Changes to a minibinder against a bacterial nuclear transport factor 2 family protein

The target was a bacterial nuclear transport factor 2 family protein.

Target sequence: MAKPSAEDRFAIADLFARYMWAIDGGDVETLVSCFTPDGALESPAVGKYSGRDNIRAFATRFAEFRNRGTELRHVLSNMLIEVDGDTGFAKCYLVVFQVRGGASKLLGPGRYECKLRKEADGEWRFEHRLVVMDHDYELEGI

Starting minibinder: MSHEERKKDLREKARKAMRELFEASNDGDKEAAKKADEEFEKFLKLFAKEAGYSDENAFDVIVGAF

Here is the predicted structure of the unmutated complex.
Amino acid sequence: MAKPSAEDRFAIADLFARYMWAIDGGDVETLVSCFTPDGALESPAVGKYSGRDNIRAFATRFAEFRNRGTELRHVLSNMLIEVDGDTGFAKCYLVVFQVRGGASKLLGPGRYECKLRKEADGEWRFEHRLVVMDHDYELEGI
Amino acid sequence: MSHEERKKDLREKARKAMRELFEASNDGDKEAAKKADEEFEKFLKLFAKEAGYSDENAFDVIVGAF
Repeated sequence: MAKPSAEDRFAIADLFARYMWAIDGGDVETLVSCFTPDGALESPAVGKYSGRDNIRAFATRFAEFRNRGTELRHVLSNMLIEVDGDTGFAKCYLVVFQVRGGASKLLGPGRYECKLRKEADGEWRFEHRLVVMDHDYELEGI
Repeated sequence: MSHEERKKDLREKARKAMRELFEASNDGDKEAAKKADEEFEKFLKLFAKEAGYSDENAFDVIVGAF
């Protein structure tokens, strides 16, 4: 894989940002649209969710918990992108904050490792999205 | 079993149930998925009680980021 074009780099960065806003905002259909039809979302702790229907089912459950007064902020950095034609790979660091009652708490760092596909409509999508957290979250007194 | 060991054990049982849920869903096995979902809800509530969390915070601790 090689260095991406500027156009591909920005499109891939936009894909990551769309996903992050969608998951934090409980926007299930935008989140699902970030994946190829057969794409997969994976966490080693809780499994691999293959296909848009399974991803939608997870995202819907995740969104329901967002509606109860606790918000998350998934913040990414250090994006490294490689592209070969319509195949891409990207990795980055992740930091998650919990926001509740006017306060925030750092939950922990982790990383994403993602396989990307530029589909026939010209859009980049996740074919495989792997998240790895460096440690379990710790929440006090809540 | 100590309090900390009980928390860890319940968290892992919830995670295992979640993995089983989505493995069953990927296979189209609706009965296994229903059973795994019931196990997940059971261990989510037990973990929340042991750890002193709301169900929402327990869910976030169990599943982590995506």

All structures and binding effects described here were predicted by computation, not measured at the bench.

The first trial, Phe59Trp in the binder's third helix, was predicted to be neutral for binding. Phe59 lay against the target's Arg61, Phe62 and Phe65, and tryptophan kept those partners while reaching target Phe58. The patch apparently had room for a larger ring without rewarding it, and the starting design remained the incumbent.

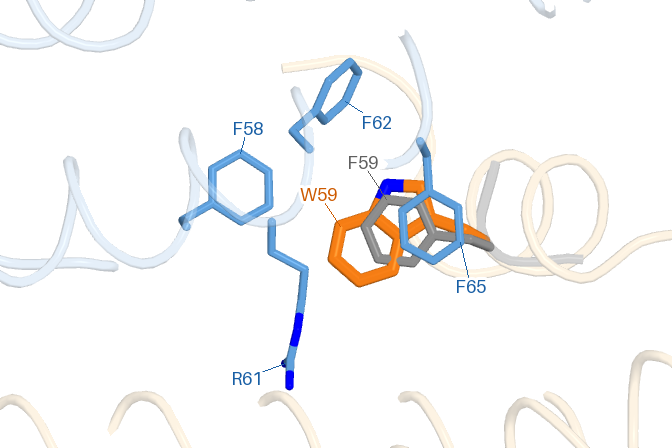
Phe59Trp, with the old side chain gray, the new one orange, and target Phe58, Arg61, Phe62 and Phe65 blue. Only one of the repeated predictions is pictured each time, with dashes for its possible hydrogen bonds; some don't hold up in repeat predictions, and the text doesn't count them.

When Asn57Tyr went into the same helix, predicted affinity fell. Asparagine had hydrogen-bonded to target Gln98 and rested against Leu139 and Ile142 in the target's C-terminal loop. Tyrosine gave up those interactions to lie along target Gln98 and Lys105, and binder Val61 and Ala65 also lost contacts with that loop. The change was dropped.

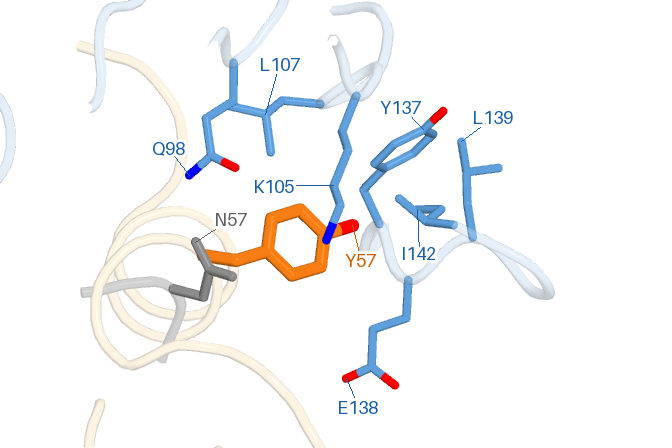
Asn57Tyr beside target Gln98, Lys105, Leu139 and Ile142.

With Asn57Trp in place, the modelled binder plausibly bound worse than the incumbent, which stood. Tryptophan made the same exchange of partners as tyrosine, and in neither case did new salt bridges from binder Lys7 and Arg11 to target Glu138 compensate. The site seemed to suit a small amide better than a bulky ring.

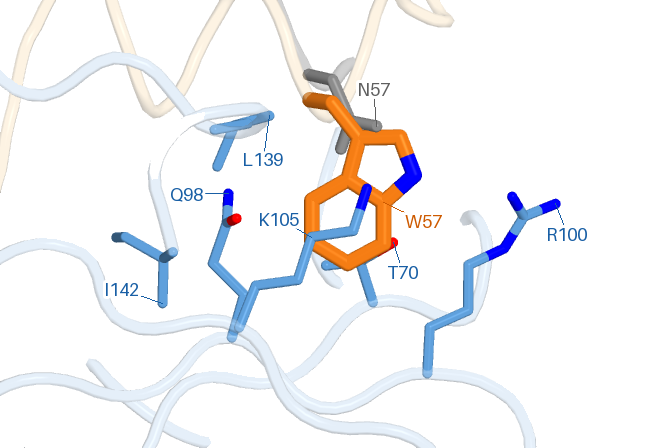
Asn57Trp among target Gln98, Arg100, Lys105, Leu139 and Ile142.

Phe59Asp brought a steep decline in predicted affinity and was discarded. Aspartate touched only target Phe65, abandoning Arg61 and Phe62, and formed no salt bridge with the arginine. Losing the ring's packing and placing a charge beside aromatic side chains probably both contributed.

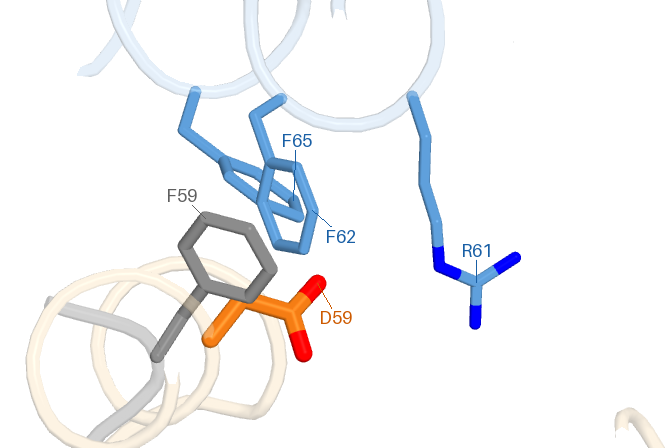
Phe59Asp with target Arg61, Phe62 and Phe65.

Under Val61Trp, also in the third helix, the predicted interface became weaker, so valine stayed. Valine touched target Leu139, and tryptophan added target Lys105, Leu107 and Tyr137. Elsewhere, binder Asn26 lost its hydrogen bond to the backbone of target Ser50, but the contacts did not clearly explain why broader packing fared worse.

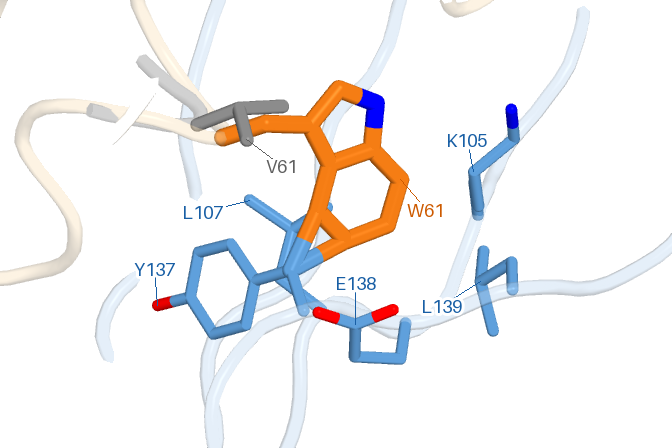
Val61Trp near target Lys105, Leu107, Tyr137 and Leu139.

For predicted binding, Phe66Tyr at the binder's C-terminus was neutral, and it was not kept. Both rings sat among target Leu41, Ser43, Val46, Tyr49 and Phe58. The residue's backbone remained hydrogen-bonded to target Arg129 and traded target Tyr19 for Tyr112, while the added hydroxyl found no evident partner.

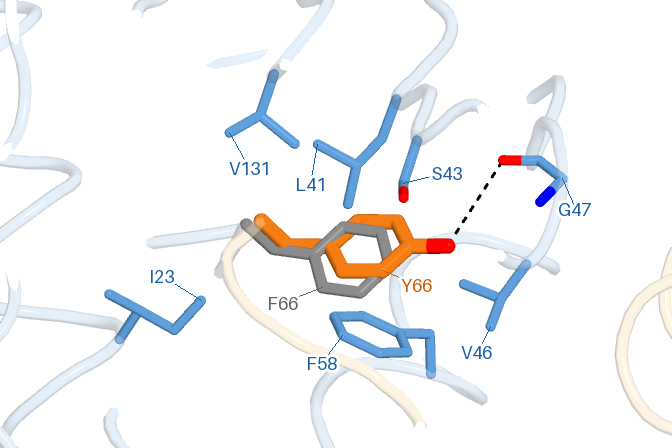
Phe66Tyr among target Leu41, Ser43, Val46 and Phe58.

When Glu56Asp went into the third helix, computed affinity held, leaving the incumbent unchanged. Both acids lay against target Phe65 and Arg68. The shorter one moved its salt bridge from target Arg68 to Arg100 and hydrogen-bonded to target Thr70, seemingly an even trade.

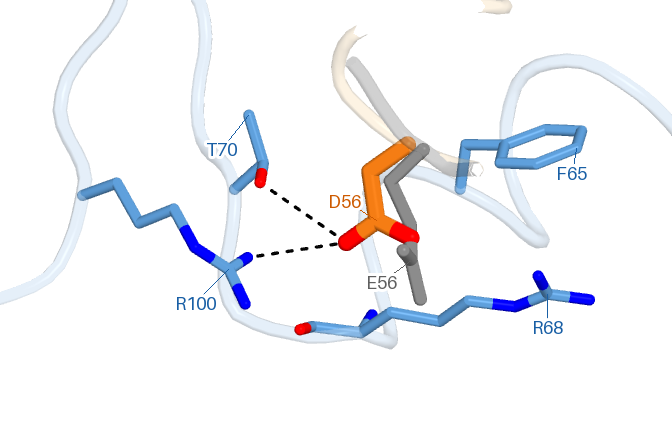
Glu56Asp with target Phe65, Arg68, Thr70 and Arg100.

With Arg19Phe in its first helix, the modelled binder plausibly bound about as well as before. Arginine had covered target Ala45 and Val46 and hydrogen-bonded to the Ala45 backbone. Phenylalanine lay over target Val46 and Gly47, with a main-chain hydrogen bond to Val46. One hold on this loop apparently replaced another, and the incumbent kept its arginine.

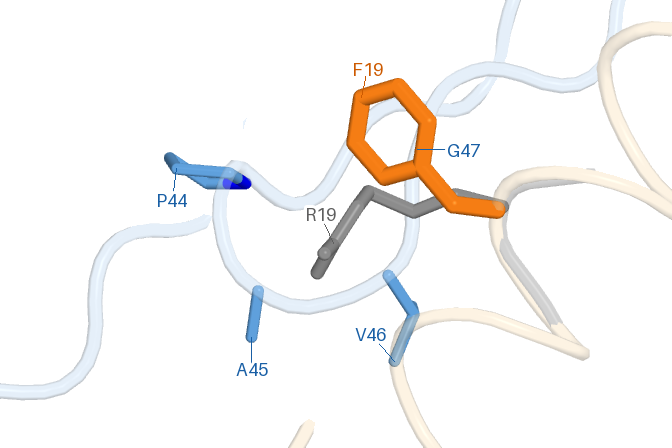
Arg19Phe beside target Pro44, Ala45, Val46 and Gly47.

Phe59Ile marked a decline from the incumbent in predicted affinity and was set aside. Isoleucine retained target Phe62 and Phe65 but lost Arg61. Taken with tryptophan and aspartate, this suggested that hydrophobicity supplied only part of what the position needed, and that a broad aromatic face spanned the patch best.

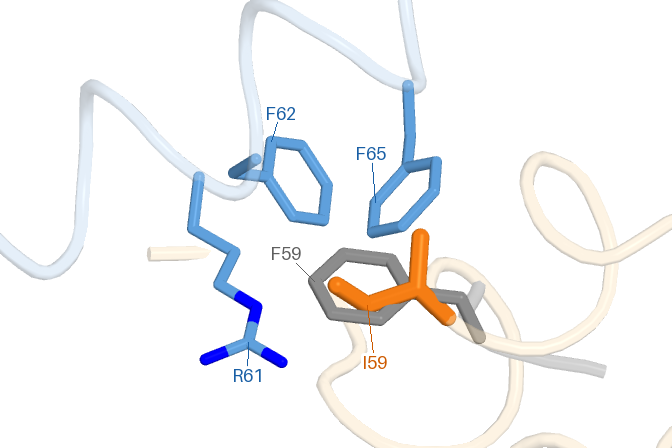
Phe59Ile next to target Arg61, Phe62 and Phe65.

Under Phe22Gln, in the first helix, the predicted interface became neither stronger nor weaker. The ring had contacted target Tyr49, Asn54 and Phe58, whereas glutamine touched only Tyr49, so the extra packing seemed to be worth little. The incumbent stayed.

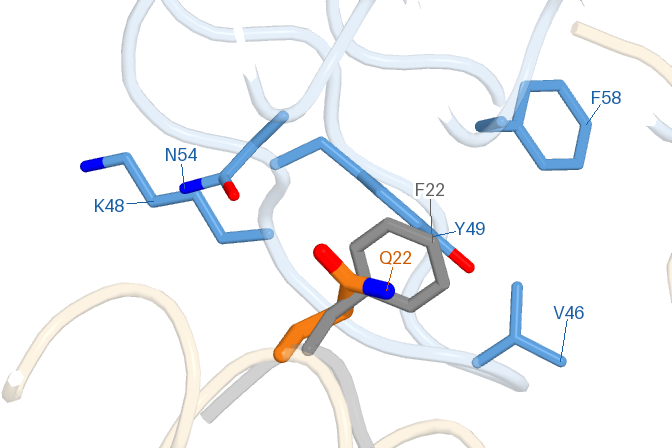
Phe22Gln with target Tyr49, Asn54 and Phe58.

Arg11Ile, earlier in that helix, was computed to be neutral for binding and was not adopted. Arginine lay against target Asp136 and formed a salt bridge with it, while isoleucine only grazed it. That bridge appeared dispensable in this design, perhaps because binder Arg15 paired with the same aspartate.

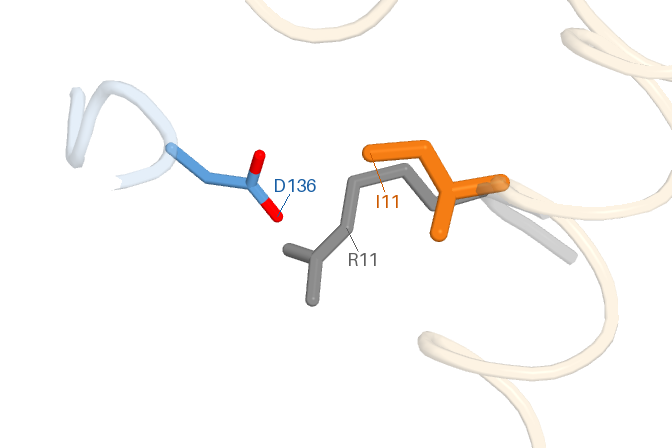
Arg11Ile and target Asp136.

When Phe22Asn went into the binder, predicted affinity rose sharply, and this design became the incumbent. Asparagine gave up target Asn54 and Phe58, kept Tyr49, added Lys48 and hydrogen-bonded to the backbone of target Val46. Glutamine had made no such bond, so the shorter amide probably had the right reach for the target's main chain. Binder Lys7 also gained a salt bridge to target Glu138, although binder Glu4 and Glu12 came close to like charges on the target.

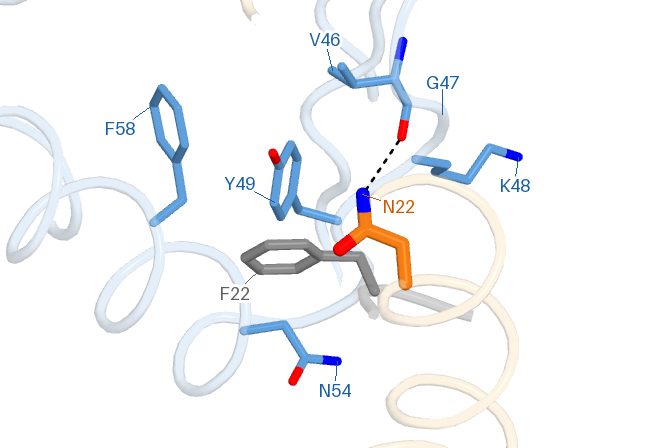
Phe22Asn alongside target Val46, Gly47, Lys48 and Tyr49.

With Arg11Ala added to this new incumbent, the modelled binder plausibly bound worse, so arginine was retained. Alanine lost the salt bridge to target Asp136 and made no lasting contact, and the bridge from binder Lys7 to target Glu138 went too. Isoleucine had been tolerated here, but before Phe22Asn, so the difference could reflect either side-chain size or the altered background.

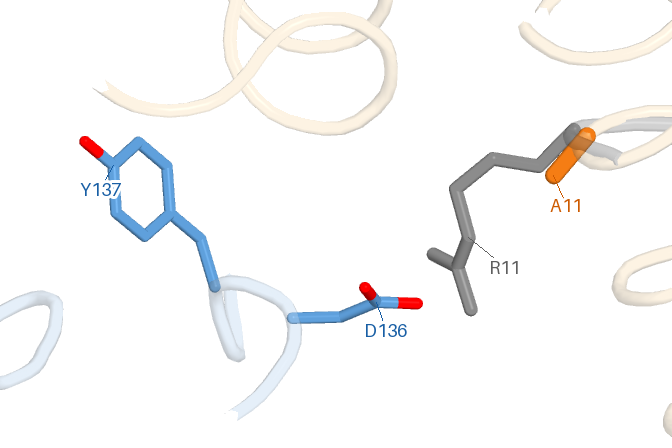
Arg11Ala near target Asp136 and Tyr137.

Arg19Leu registered a drop from the incumbent in computed affinity and was rejected. Leucine kept target Val46 but lost Ala45, and the bridge between binder Lys7 and target Glu138 again disappeared. Since phenylalanine had let go of Ala45 without penalty in the starting design, that local loss was at best a partial explanation.

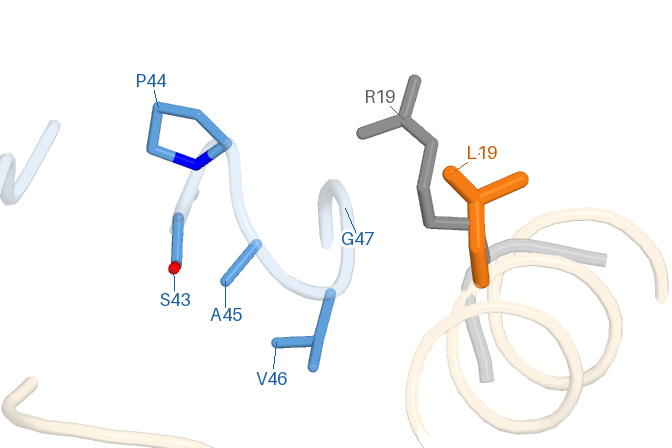
Arg19Leu beside target Ala45, Val46 and Gly47.

Under Ala65Val, in the binder's C-terminal tail, the predicted interface became stronger, and the change was carried forward with Phe22Asn. Alanine had touched only target Met133. Valine reached target Phe62, Leu72, Val96 and Leu107, and its backbone hydrogen-bonded to target His74. The branched side chain probably filled hydrophobic space that a methyl group had left empty.

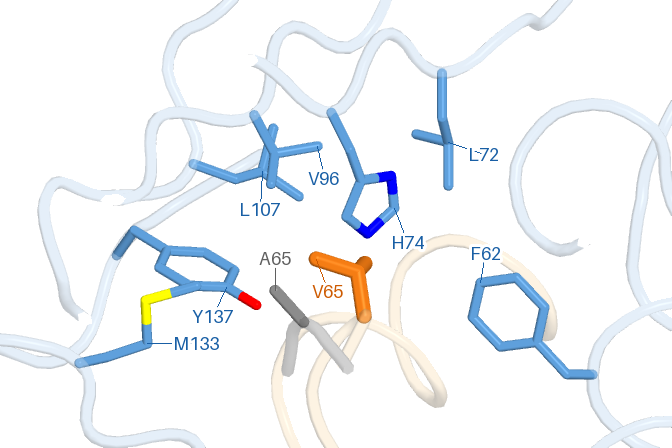
Ala65Val among target Phe62, Leu72, His74, Val96, Leu107 and Met133.

For predicted binding, Asp60Val in the third helix was beneficial, and it joined the incumbent. Aspartate's salt bridge to target Arg66 gave way to packing against target Phe62, Phe65 and Leu139, while the backbone hydrogen bond to target Tyr137 survived. Covering that nonpolar surface apparently outweighed both this bridge and another that was lost, between binder Asp37 and target Arg61.

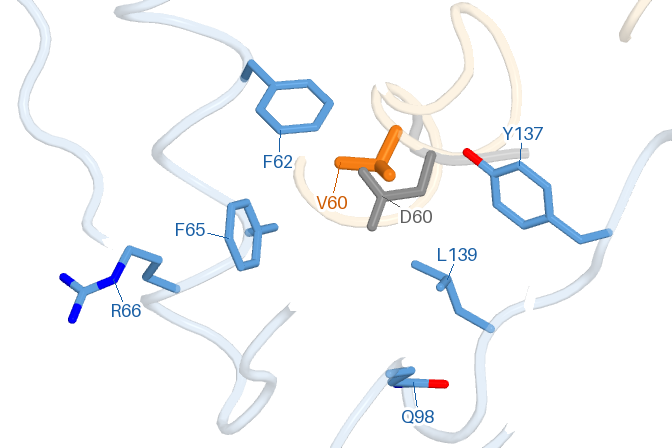
Asp60Val with target Phe62, Phe65, Arg66, Tyr137 and Leu139.

When Phe66Ser went into the tail, expected affinity held, and the incumbent was kept. Serine still touched target Phe58 but shed the ring's contacts with target Leu41, Glu42, Ser43, Val46 and Val131. Its backbone hydrogen bonds to target Tyr19 and Tyr112 persisted. With tyrosine also neutral, the terminal main chain may have mattered more than the side chain, though the contacts did not explain why so much packing was expendable.

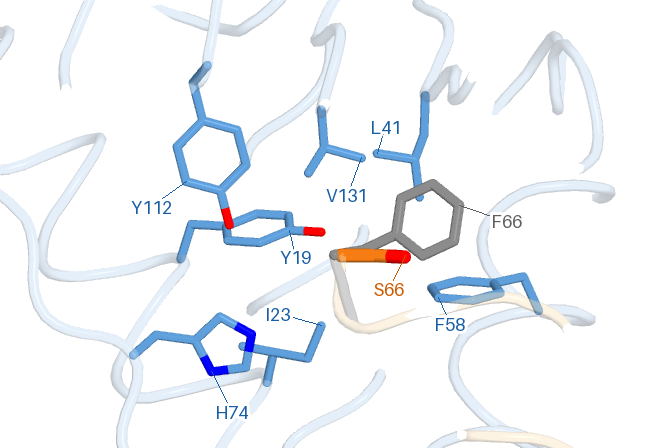
Phe66Ser among target Tyr19, Leu41, Phe58, Tyr112 and Val131.

The best design overall was Phe22Asn + Asp60Val + Ala65Val, which had a confidently modelled interface and was predicted to bind far better than the start.

Final sequence: MSHEERKKDLREKARKAMRELNEASNDGDKEAAKKADEEFEKFLKLFAKEAGYSDENAFVVIVGVF

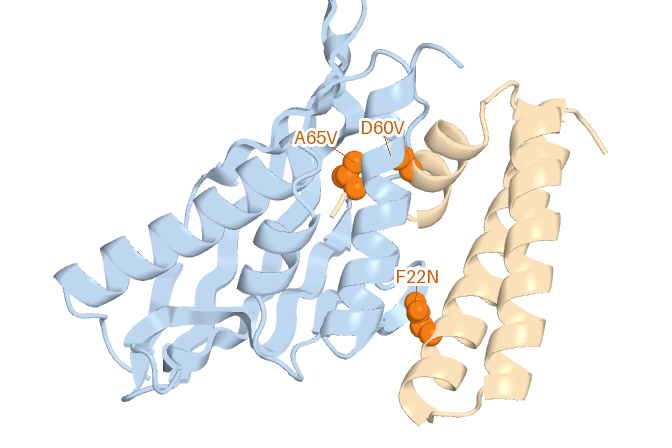
The final complex, with the target pale blue, the binder pale orange, and the side chains from Phe22Asn + Asp60Val + Ala65Val as orange spheres.

Along the binder's first helix, the predictions favored polar side chains that reached the target's backbone. The clearest case was Asn22, bonded to target Val46, where the longer glutamine gave no gain. Binder Arg19 and Asn26 bonded to the same stretch of main chain, while binder Lys7, Arg11 and Arg15 met the acidic pair of target Asp136 and Glu138.

In the third helix and tail, the predictions favored an aromatic ring at binder position 59 against target Arg61 and Phe62, a small amide at 57, and compact hydrophobic side chains at 60, 61 and 65. Binder Val65 ended up against target Val96 and Met133, so its nonpolar character was a safer lesson than its exact partners. Binder position 56 accepted either acid, and position 66 tolerated quite different side chains while its backbone stayed hydrogen-bonded. The changes to avoid, by these predictions, were bulky aromatics at 57 or 61, aspartate or isoleucine at 59, and, with Asn22 present, alanine at 11 or leucine at 19.